# A helical minibinder against a Flavobacterium DUF3872 protein

The binder covered two surfaces of this DUF3872 domain-containing protein from Flavobacterium: a hydrophobic helix, and a group of strands bearing aromatic and charged side chains, along with nearby loops.

Target sequence: MKSIFKYKNFGFTAPFKYLWLFFVLMLSTSLLSSCEKEDLEIQKDFPFEVSVMPIPVAIANGQTVELRLTIQRKDRYSGNQYFIRYFQYEGLGLLRYDQQHSFVPNNLYAVPAEQFRLYYTSQAYVTHSFTLWISDNFGNEKQLNFQLNSINR

Starting binder, 92 residues in three helices: SNAKEEFNELESLMDKAEEEVGKELEKKSKRMARRFRLKVRAAKRILQSLYQDYRIAKERGEEEAEEPVKFVIRMMLILFILWVLAVLKKAN

Modelled complex:
């Protein structure tokens, strides 16, 4: 005799899943305070700045805007590695390098050069708001905020 | 309030704490301040990942996701505040 095992509706609505993840997160944060990797990576401090060429204040749906970014280093160290991630707060759009797949929000991507270009394509007739974080392998991070108004109201 | 508003409030608190508490810790130790900032950034990334999952669920029409996400955000808020206070007490 087969017993029917319920597998349905486990998905997103399981509150114990979220509570357990939260406790694991807090415990993981406490454990990170003893991480030796951080000490090895942070023995030297190589600050950087990021500049962005001016962009239009508004975007039409379907329009692509080019973001030109430059990483400016005060000290040149060949061991520096730079990473980028983004997060979309408002609106809908796709962000990518040239001829590349669109970024997944919050994923880290390698920055290919000290000067590089990103392309943002609007997919909605609303205000767009997204943020970029550029980080290095030494714990430095810069935040860049972008807001684009809708042309077609 | 809805999950978006509660996400924005907690994220703003995390940003403010990173700047203000980070500056206070830096007066005592650059290493202590850097550790604090990195932990806040890690917590913020997980908060953002939770909110991204909520945005996806909402686009699918899963209205039942609203209350569980708000609950987790509120728990993260309480624990974040307690953790920051503990960090400040230890530094003094």
């Amino acid at each position: 005799m087969k017993s029917i095992f319920k597998y349905k509706n486990f998905g997103f609505t399981a509150p114990f899943k979220y509570l357990w993840l939260f406790f694991v997160l807090m415990l993981s944060t406490s454990l990170l305070s003893s991480c030796e990797k951080e000490d090895l990576e942070i023995q030297k401090d190589f600050p950087f700045e990021v500049s962005v060429m001016p962009i239009p204040v508004a975007i039409a749906n379907g329009q692509t805007v080019e973001l030109r970014l430059t990483i400016q280093r005060k000290d040149r160290y060949s061991g520096n590695q730079y990473f980028i991630r983004y997060f979309q707060y408002e609106g809908l759009g796709l962000l990518r390098y040239d001829q590349q797949h669109s970024f997944v929000p919050n994923n880290l991507y390698a920055v290919p050069a000290e000067q590089f270009r990103l392309y943002y394509t609007s997919q909605a007739y609303v205000t767009h708001s997204f943020t970029l974080w550029i980080s290095d392998n030494f714990g430095n991070e810069k935040q860049l905020n972008f807001q684009l108004n809708s042309i077609n109201r | 309030s809805n999950a978006k508003e509660e996400f924005n409030e907690l994220e703003s608190l995390m940003d403010k704490a990173e700047e203000e508490v980070g500056k206070e810790l830096e007066k005592k130790s650059k290493r202590m301040a850097r550790r604090f900032r990195l932990k806040v950034r890690a917590a913020k990334r997980i908060l953002q990942s939770l909110y991204q999952d909520y945005r996806i669920a909402k686009e699918r029409g899963e209205e039942e996701a609203e209350e569980p996400v708000k609950f987790v955000i509120r728990m993260m808020l309480i624990l974040f505040i307690l953790w920051v206070l503990a960090v400040l007490k230890k530094a003094n």

All structures and binding outcomes here are computed predictions, with no measurements behind them. A script chose the mutations, always in the binder, and each candidate was built from and compared with the reference, the best design so far.

## The periphery and the N106 loop

The first candidate carried I56E, at a helix 2 position with no steady target contact. With it applied, predicted binding was enhanced, and it became the reference. The glutamate made no steady contact either, so contacts did not explain the gain.

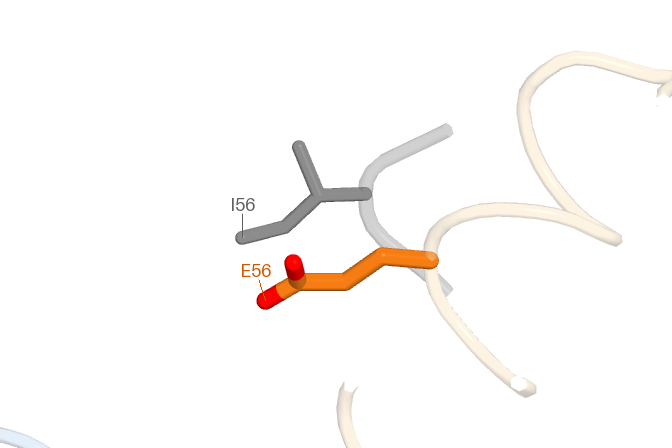
I56E, with no target residue near enough to draw; close-ups show old side chains in gray, new ones in orange and target residues in blue. These views use one predicted model apiece and draw its polar contacts as dashes; the text follows the consensus of the predictions, so the two can differ.

In S49D/A86K, the serine had hydrogen-bonded to target N106, while the alanine had no lasting contact. The modelled complex was more stable, and both mutations were kept. D49 retained the bond and reached target K2, whose positive charge may suit it. K86 stayed off the target, though its contribution could not be separated.

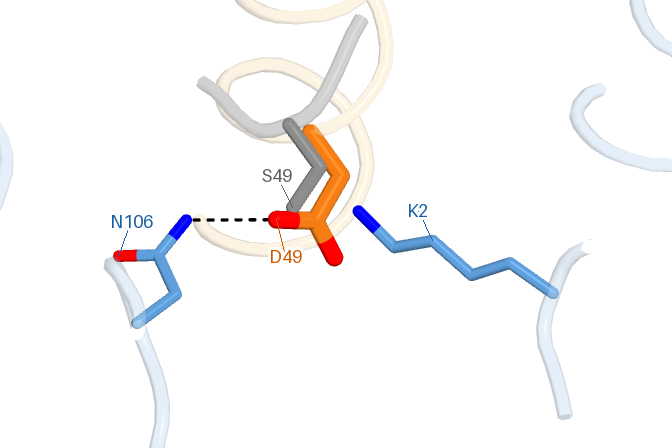
S49D with target K2 and N106.

D49L/L79E replaced that aspartate and a helix 3 leucine lying against target L25. Predicted binding suffered badly. L49 only grazed N106, and E79 hydrogen-bonded to target T29. Losing a polar bond and putting charge against a hydrophobic helix could both have been costly.

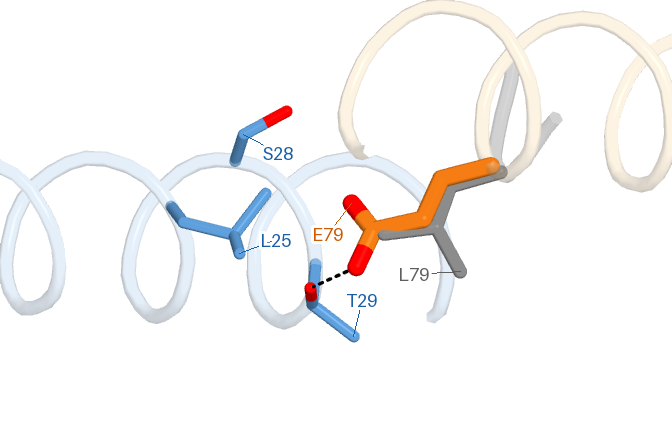
L79E with target L25, S28 and T29.

## Between the target's helix and strands

F7Q/A42L changed residues resting on target Y89 and L31, respectively. With both applied, computed binding was greatly reduced. Q7 hardly reached Y89, L42 met target L25, and the binder shifted, its I46 and L50 losing their helix contacts. The missing ring or the added bulk may have unseated it.

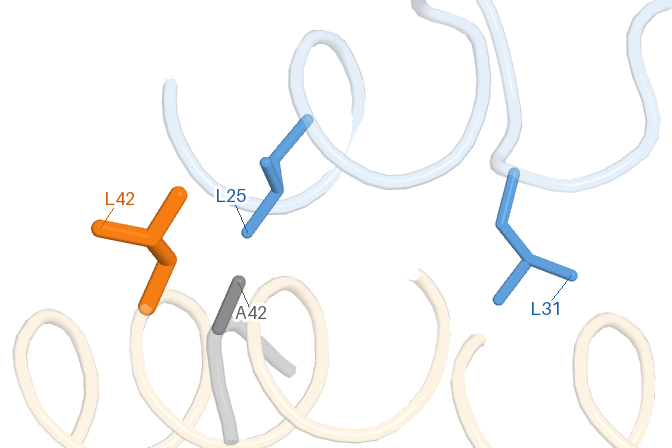
A42L with target L25 and L31.

Before E11I/R41Y, E11 had hydrogen-bonded to target Y89, while R41 had bonded to the target's G139 backbone and formed a salt bridge with E141. The predicted complex was less stable. I11 merely brushed Y89, and the binder shifted. Y41 contacted target R85, W133 and E141, which apparently did not make up for the lost polar pairings.

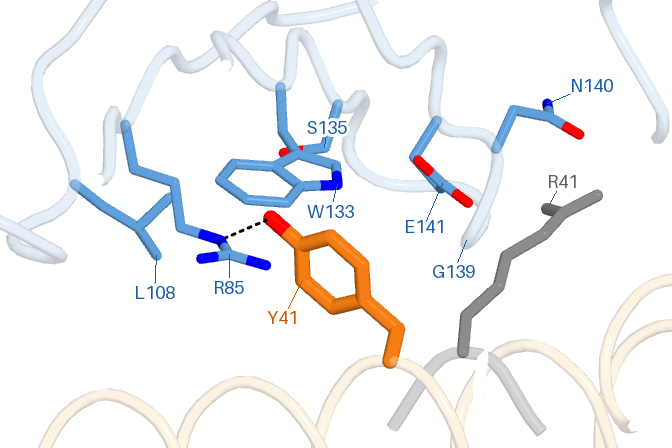
R41Y with target R85, W133, G139 and E141.

K39F/P68A replaced a lysine bonded to the target's S34 backbone and a proline against target Y18. Predicted binding was essentially unaffected, and the reference stood. In a shifted pose, F39 lay against target T29 and L32, and A68 skimmed target P15. New hydrophobic contacts may have offset those lost by binder I46 and L50.

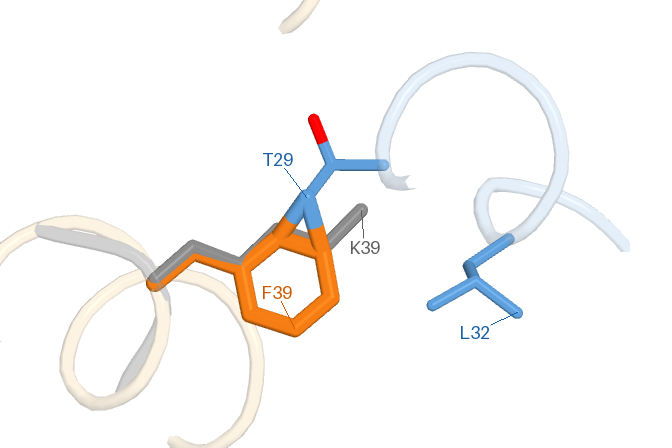
K39F with target T29 and L32, the old binder overlaid on the new pose.

R41T/Q48L altered the E141 partner and a glutamine that hydrogen-bonded to target R85, Y89 and N106 while resting on F87. Modelled binding was reduced. T41 scarcely reached E141, and the pose shifted. L48 sat among target F87, Y89, N106 and W133, but leucine's side chain cannot hydrogen-bond, which may matter even in this aromatic patch.

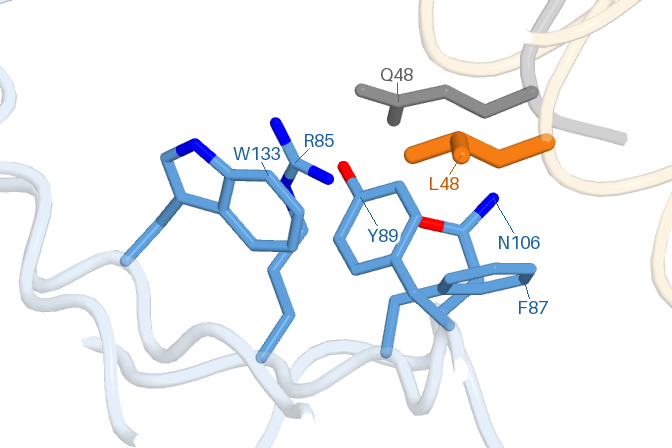
Q48L with target R85, F87, Y89, N106 and W133.

In R55L/W83H, the arginine had bonded to the target backbone at Q88 and G91, and the tryptophan had touched target L32 and bonded to its backbone. The complex was predicted to be about as stable as before, and neither mutation was kept. H83 preserved both interactions while L55 made no steady contact, suggesting that the arginine's bonds were dispensable.

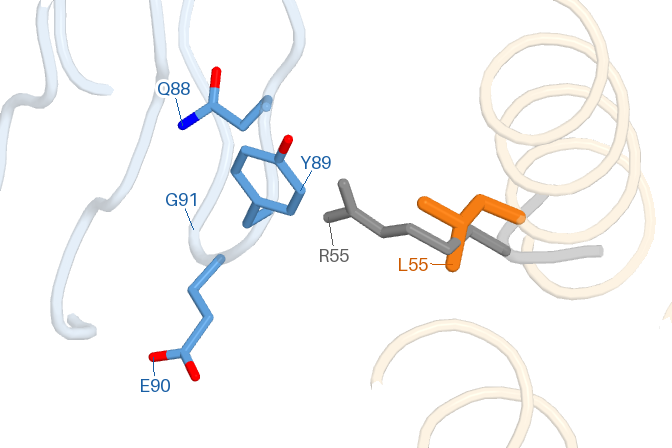
R55L with target Q88, Y89, E90 and G91.

Q48T/D49S changed the glutamine linking target R85, Y89 and N106, and the aspartate beside target K2 and N106. Computed binding suffered heavily. T48 kept F87 and N106 but lost R85 and Y89, probably for lack of reach. S49 made little contact, and binder R41 lost its bond to G139 and its salt bridge.

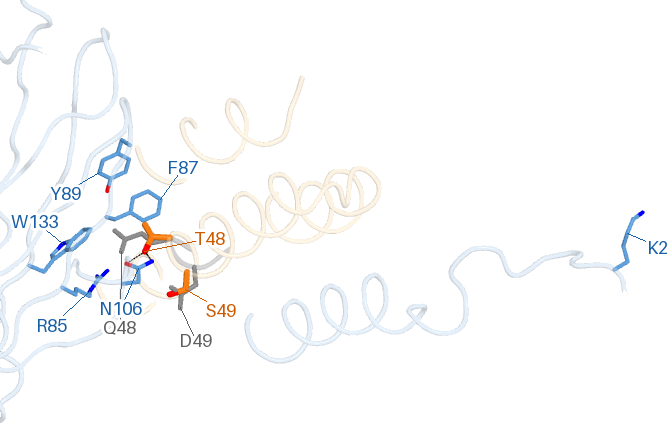
Q48T/D49S with target K2, R85, F87, Y89, N106 and W133.

## The flanking loops and the middle of helix 2

R34E/D49S paired the same reversion with replacement of an arginine that lay against target F138 and bonded to its backbone. Predicted binding was reduced. E34 formed a salt bridge with target K44, and S49 bonded to N106 without reaching K2. The cost may have come from losing the aspartate, reversing the charge at 34, or both.

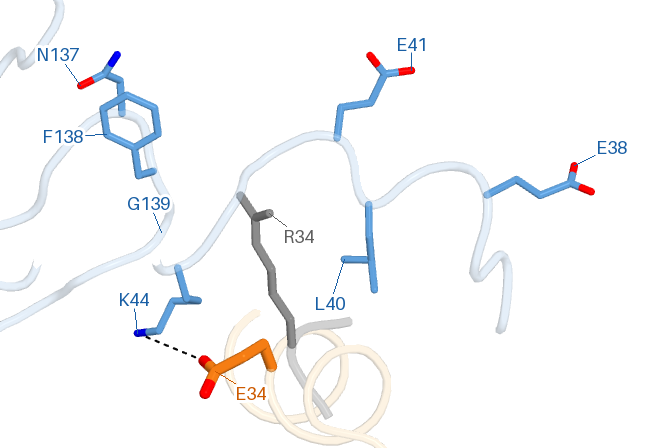
R34E with target K44, F138 and G139.

A42D/R55H replaced the alanine against target L31 and the arginine bonded to the target's Q88 and G91 backbone. The modelled complex was less stable. D42 had little hold on L31, and H55 had no steady partner. Since R55L had been tolerated, a charge beside the target's leucine was the likelier cause.

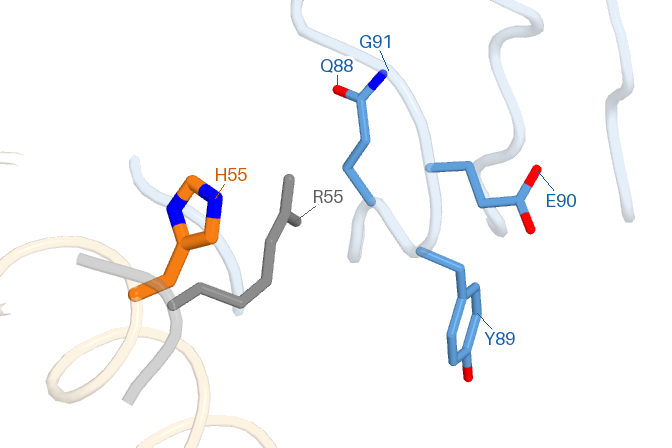
R55H with target Q88, Y89, E90 and G91.

I46L/D49Q changed an isoleucine nestled against target L27, S28 and L31, and the aspartate bonded to N106. Predicted binding suffered. L46 traded L31 for target V24, while Q49 made only glancing contacts. The longer glutamine may have fitted poorly beside N106, though the altered helix packing could also have counted.

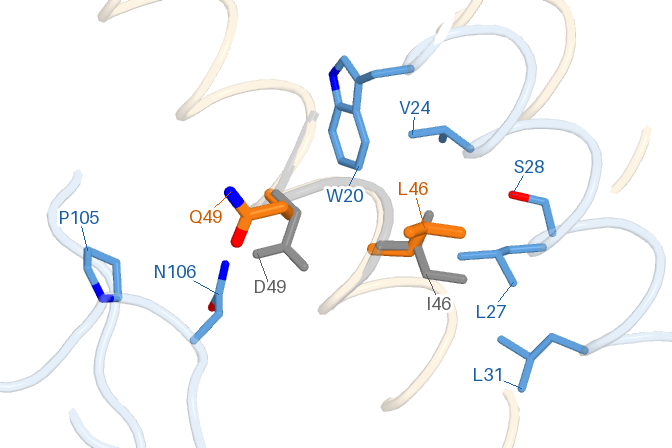
I46L/D49Q with target W20, V24, L27, S28, L31, P105 and N106.

## The aromatic face and its neighbours

F7I/R41L removed the ring against target Y89 and the arginine tied to target G139 and E141. Computed binding was sharply reduced. The binder adopted a different pose, with I7 off the target and L41 touching E141 but unable to pair with its charge. Both original residues may have helped orient the binder, although neither was tested alone.

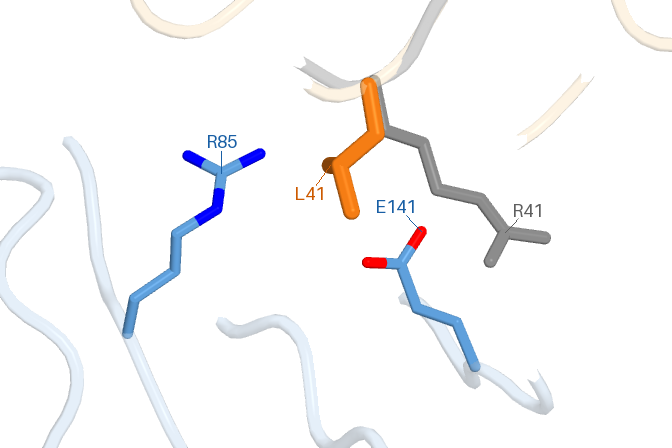
R41L with target R85 and E141, the old binder overlaid on the new pose.

In Y51N/P68M, the tyrosine had rested on target F87 and the proline on target Y18. The predicted complex was much less stable. N51 still touched F87, M68 met target K17 and L21, and binder F7 lost Y89. Less aromatic surface at 51 or more bulk at 68 might have been responsible.

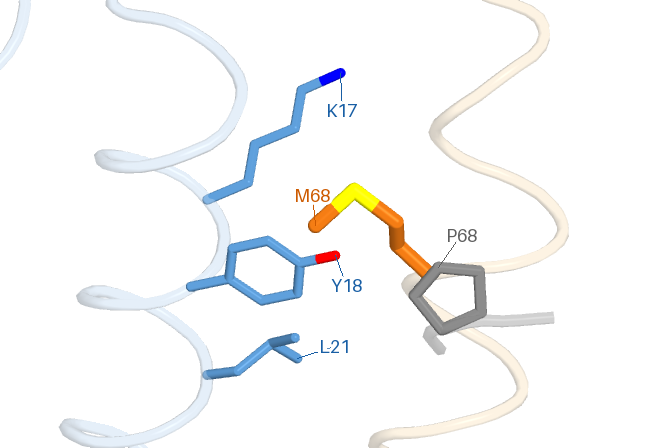
P68M with target K17, Y18 and L21.

## The loop edges and the target helix

D49N alone neutralised the aspartate that contacted target K2 and N106. Predicted binding was about unchanged, so D49 stayed. N49 kept the N106 bond without K2, suggesting that shape and hydrogen bonding mattered more here than charge.

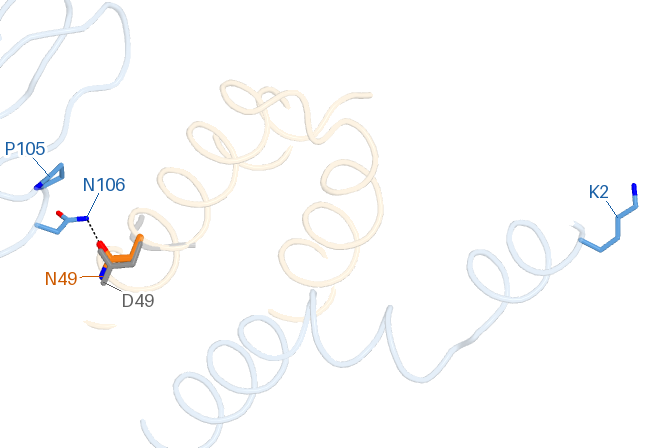
D49N with target K2, P105 and N106.

R34H/R55M replaced two arginines bonded to the target backbone, one at F138 and the other at Q88 and G91. Modelled binding was roughly maintained, and the reference was retained. The binder shifted, with H34 against target G139 and M55 just brushing target F87 and Q88. Neither arginine appeared essential.

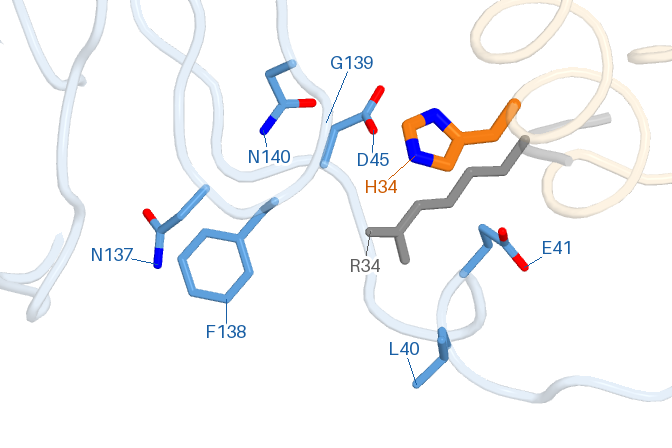
R34H with target F138, G139 and N140.

A43V/P68A changed an alanine in faint contact with target L31 and L32, and the proline against target Y18. The complex was predicted to be more stable, and both mutations were kept. V43 settled against L32, while A68 only skimmed target L21. Valine's added hydrophobic surface was a plausible reason, but it was never tested without P68A.

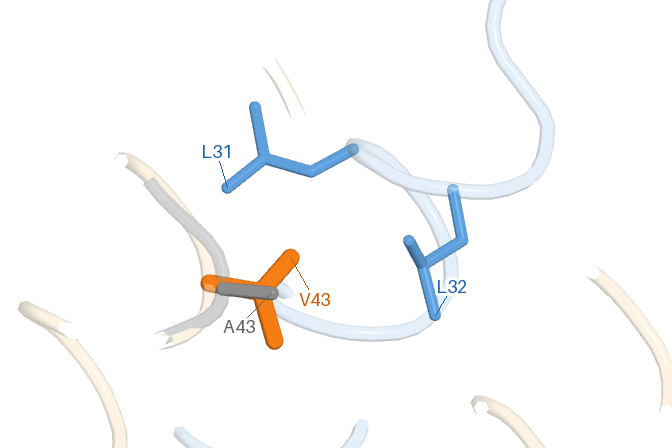
A43V with target L31 and L32.

## The assembled interface

This last candidate was the best overall, carrying A43V/S49D/I56E/P68A/A86K. Its interface was confidently modelled, and its predicted binding was far better than the starting design's.

Final binder: SNAKEEFNELESLMDKAEEEVGKELEKKSKRMARRFRLKVRAVKRILQDLYQDYREAKERGEEEAEEAVKFVIRMMLILFILWVLKVLKKAN

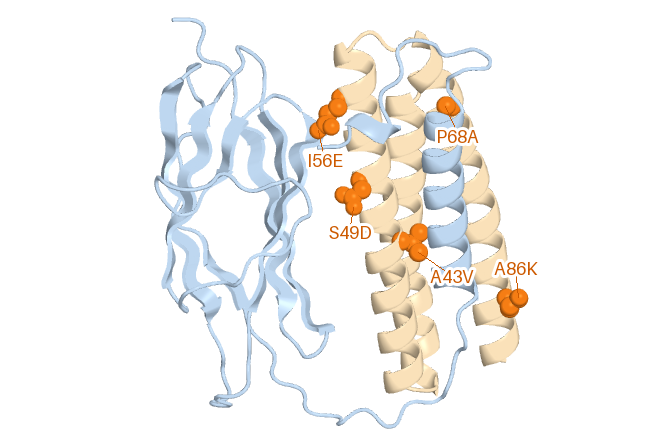
The final complex, with the target in pale blue, the binder in pale orange and side chains that differ from the start as orange spheres.

Most mutations came in pairs, so preferences at single positions remain inferences. On the target's strands, the predictions favored an aromatic residue at binder position 7 against F87 and Y89, glutamate at 11 for Y89, and arginine at 41 for G139 and E141. They also favored glutamine at 48 to link target R85, Y89 and N106, and aspartate or asparagine at 49 for N106.

Along the target's helix, they favored hydrophobic side chains of matching size: a small residue at binder position 42, valine at 43 against target L32, isoleucine at 46 against L27 and L31, and leucine at 50 against W20. Binder positions 39, 55 and 83 accepted some substitutions, and 34 accepted histidine.

The changes to avoid, on these predictions, were acidic residues at binder positions 42 or 79, extra bulk at 42 or 68, loss of the rings at 7 or 51, and hydrophobic or shorter replacements at 41, 48 and 49.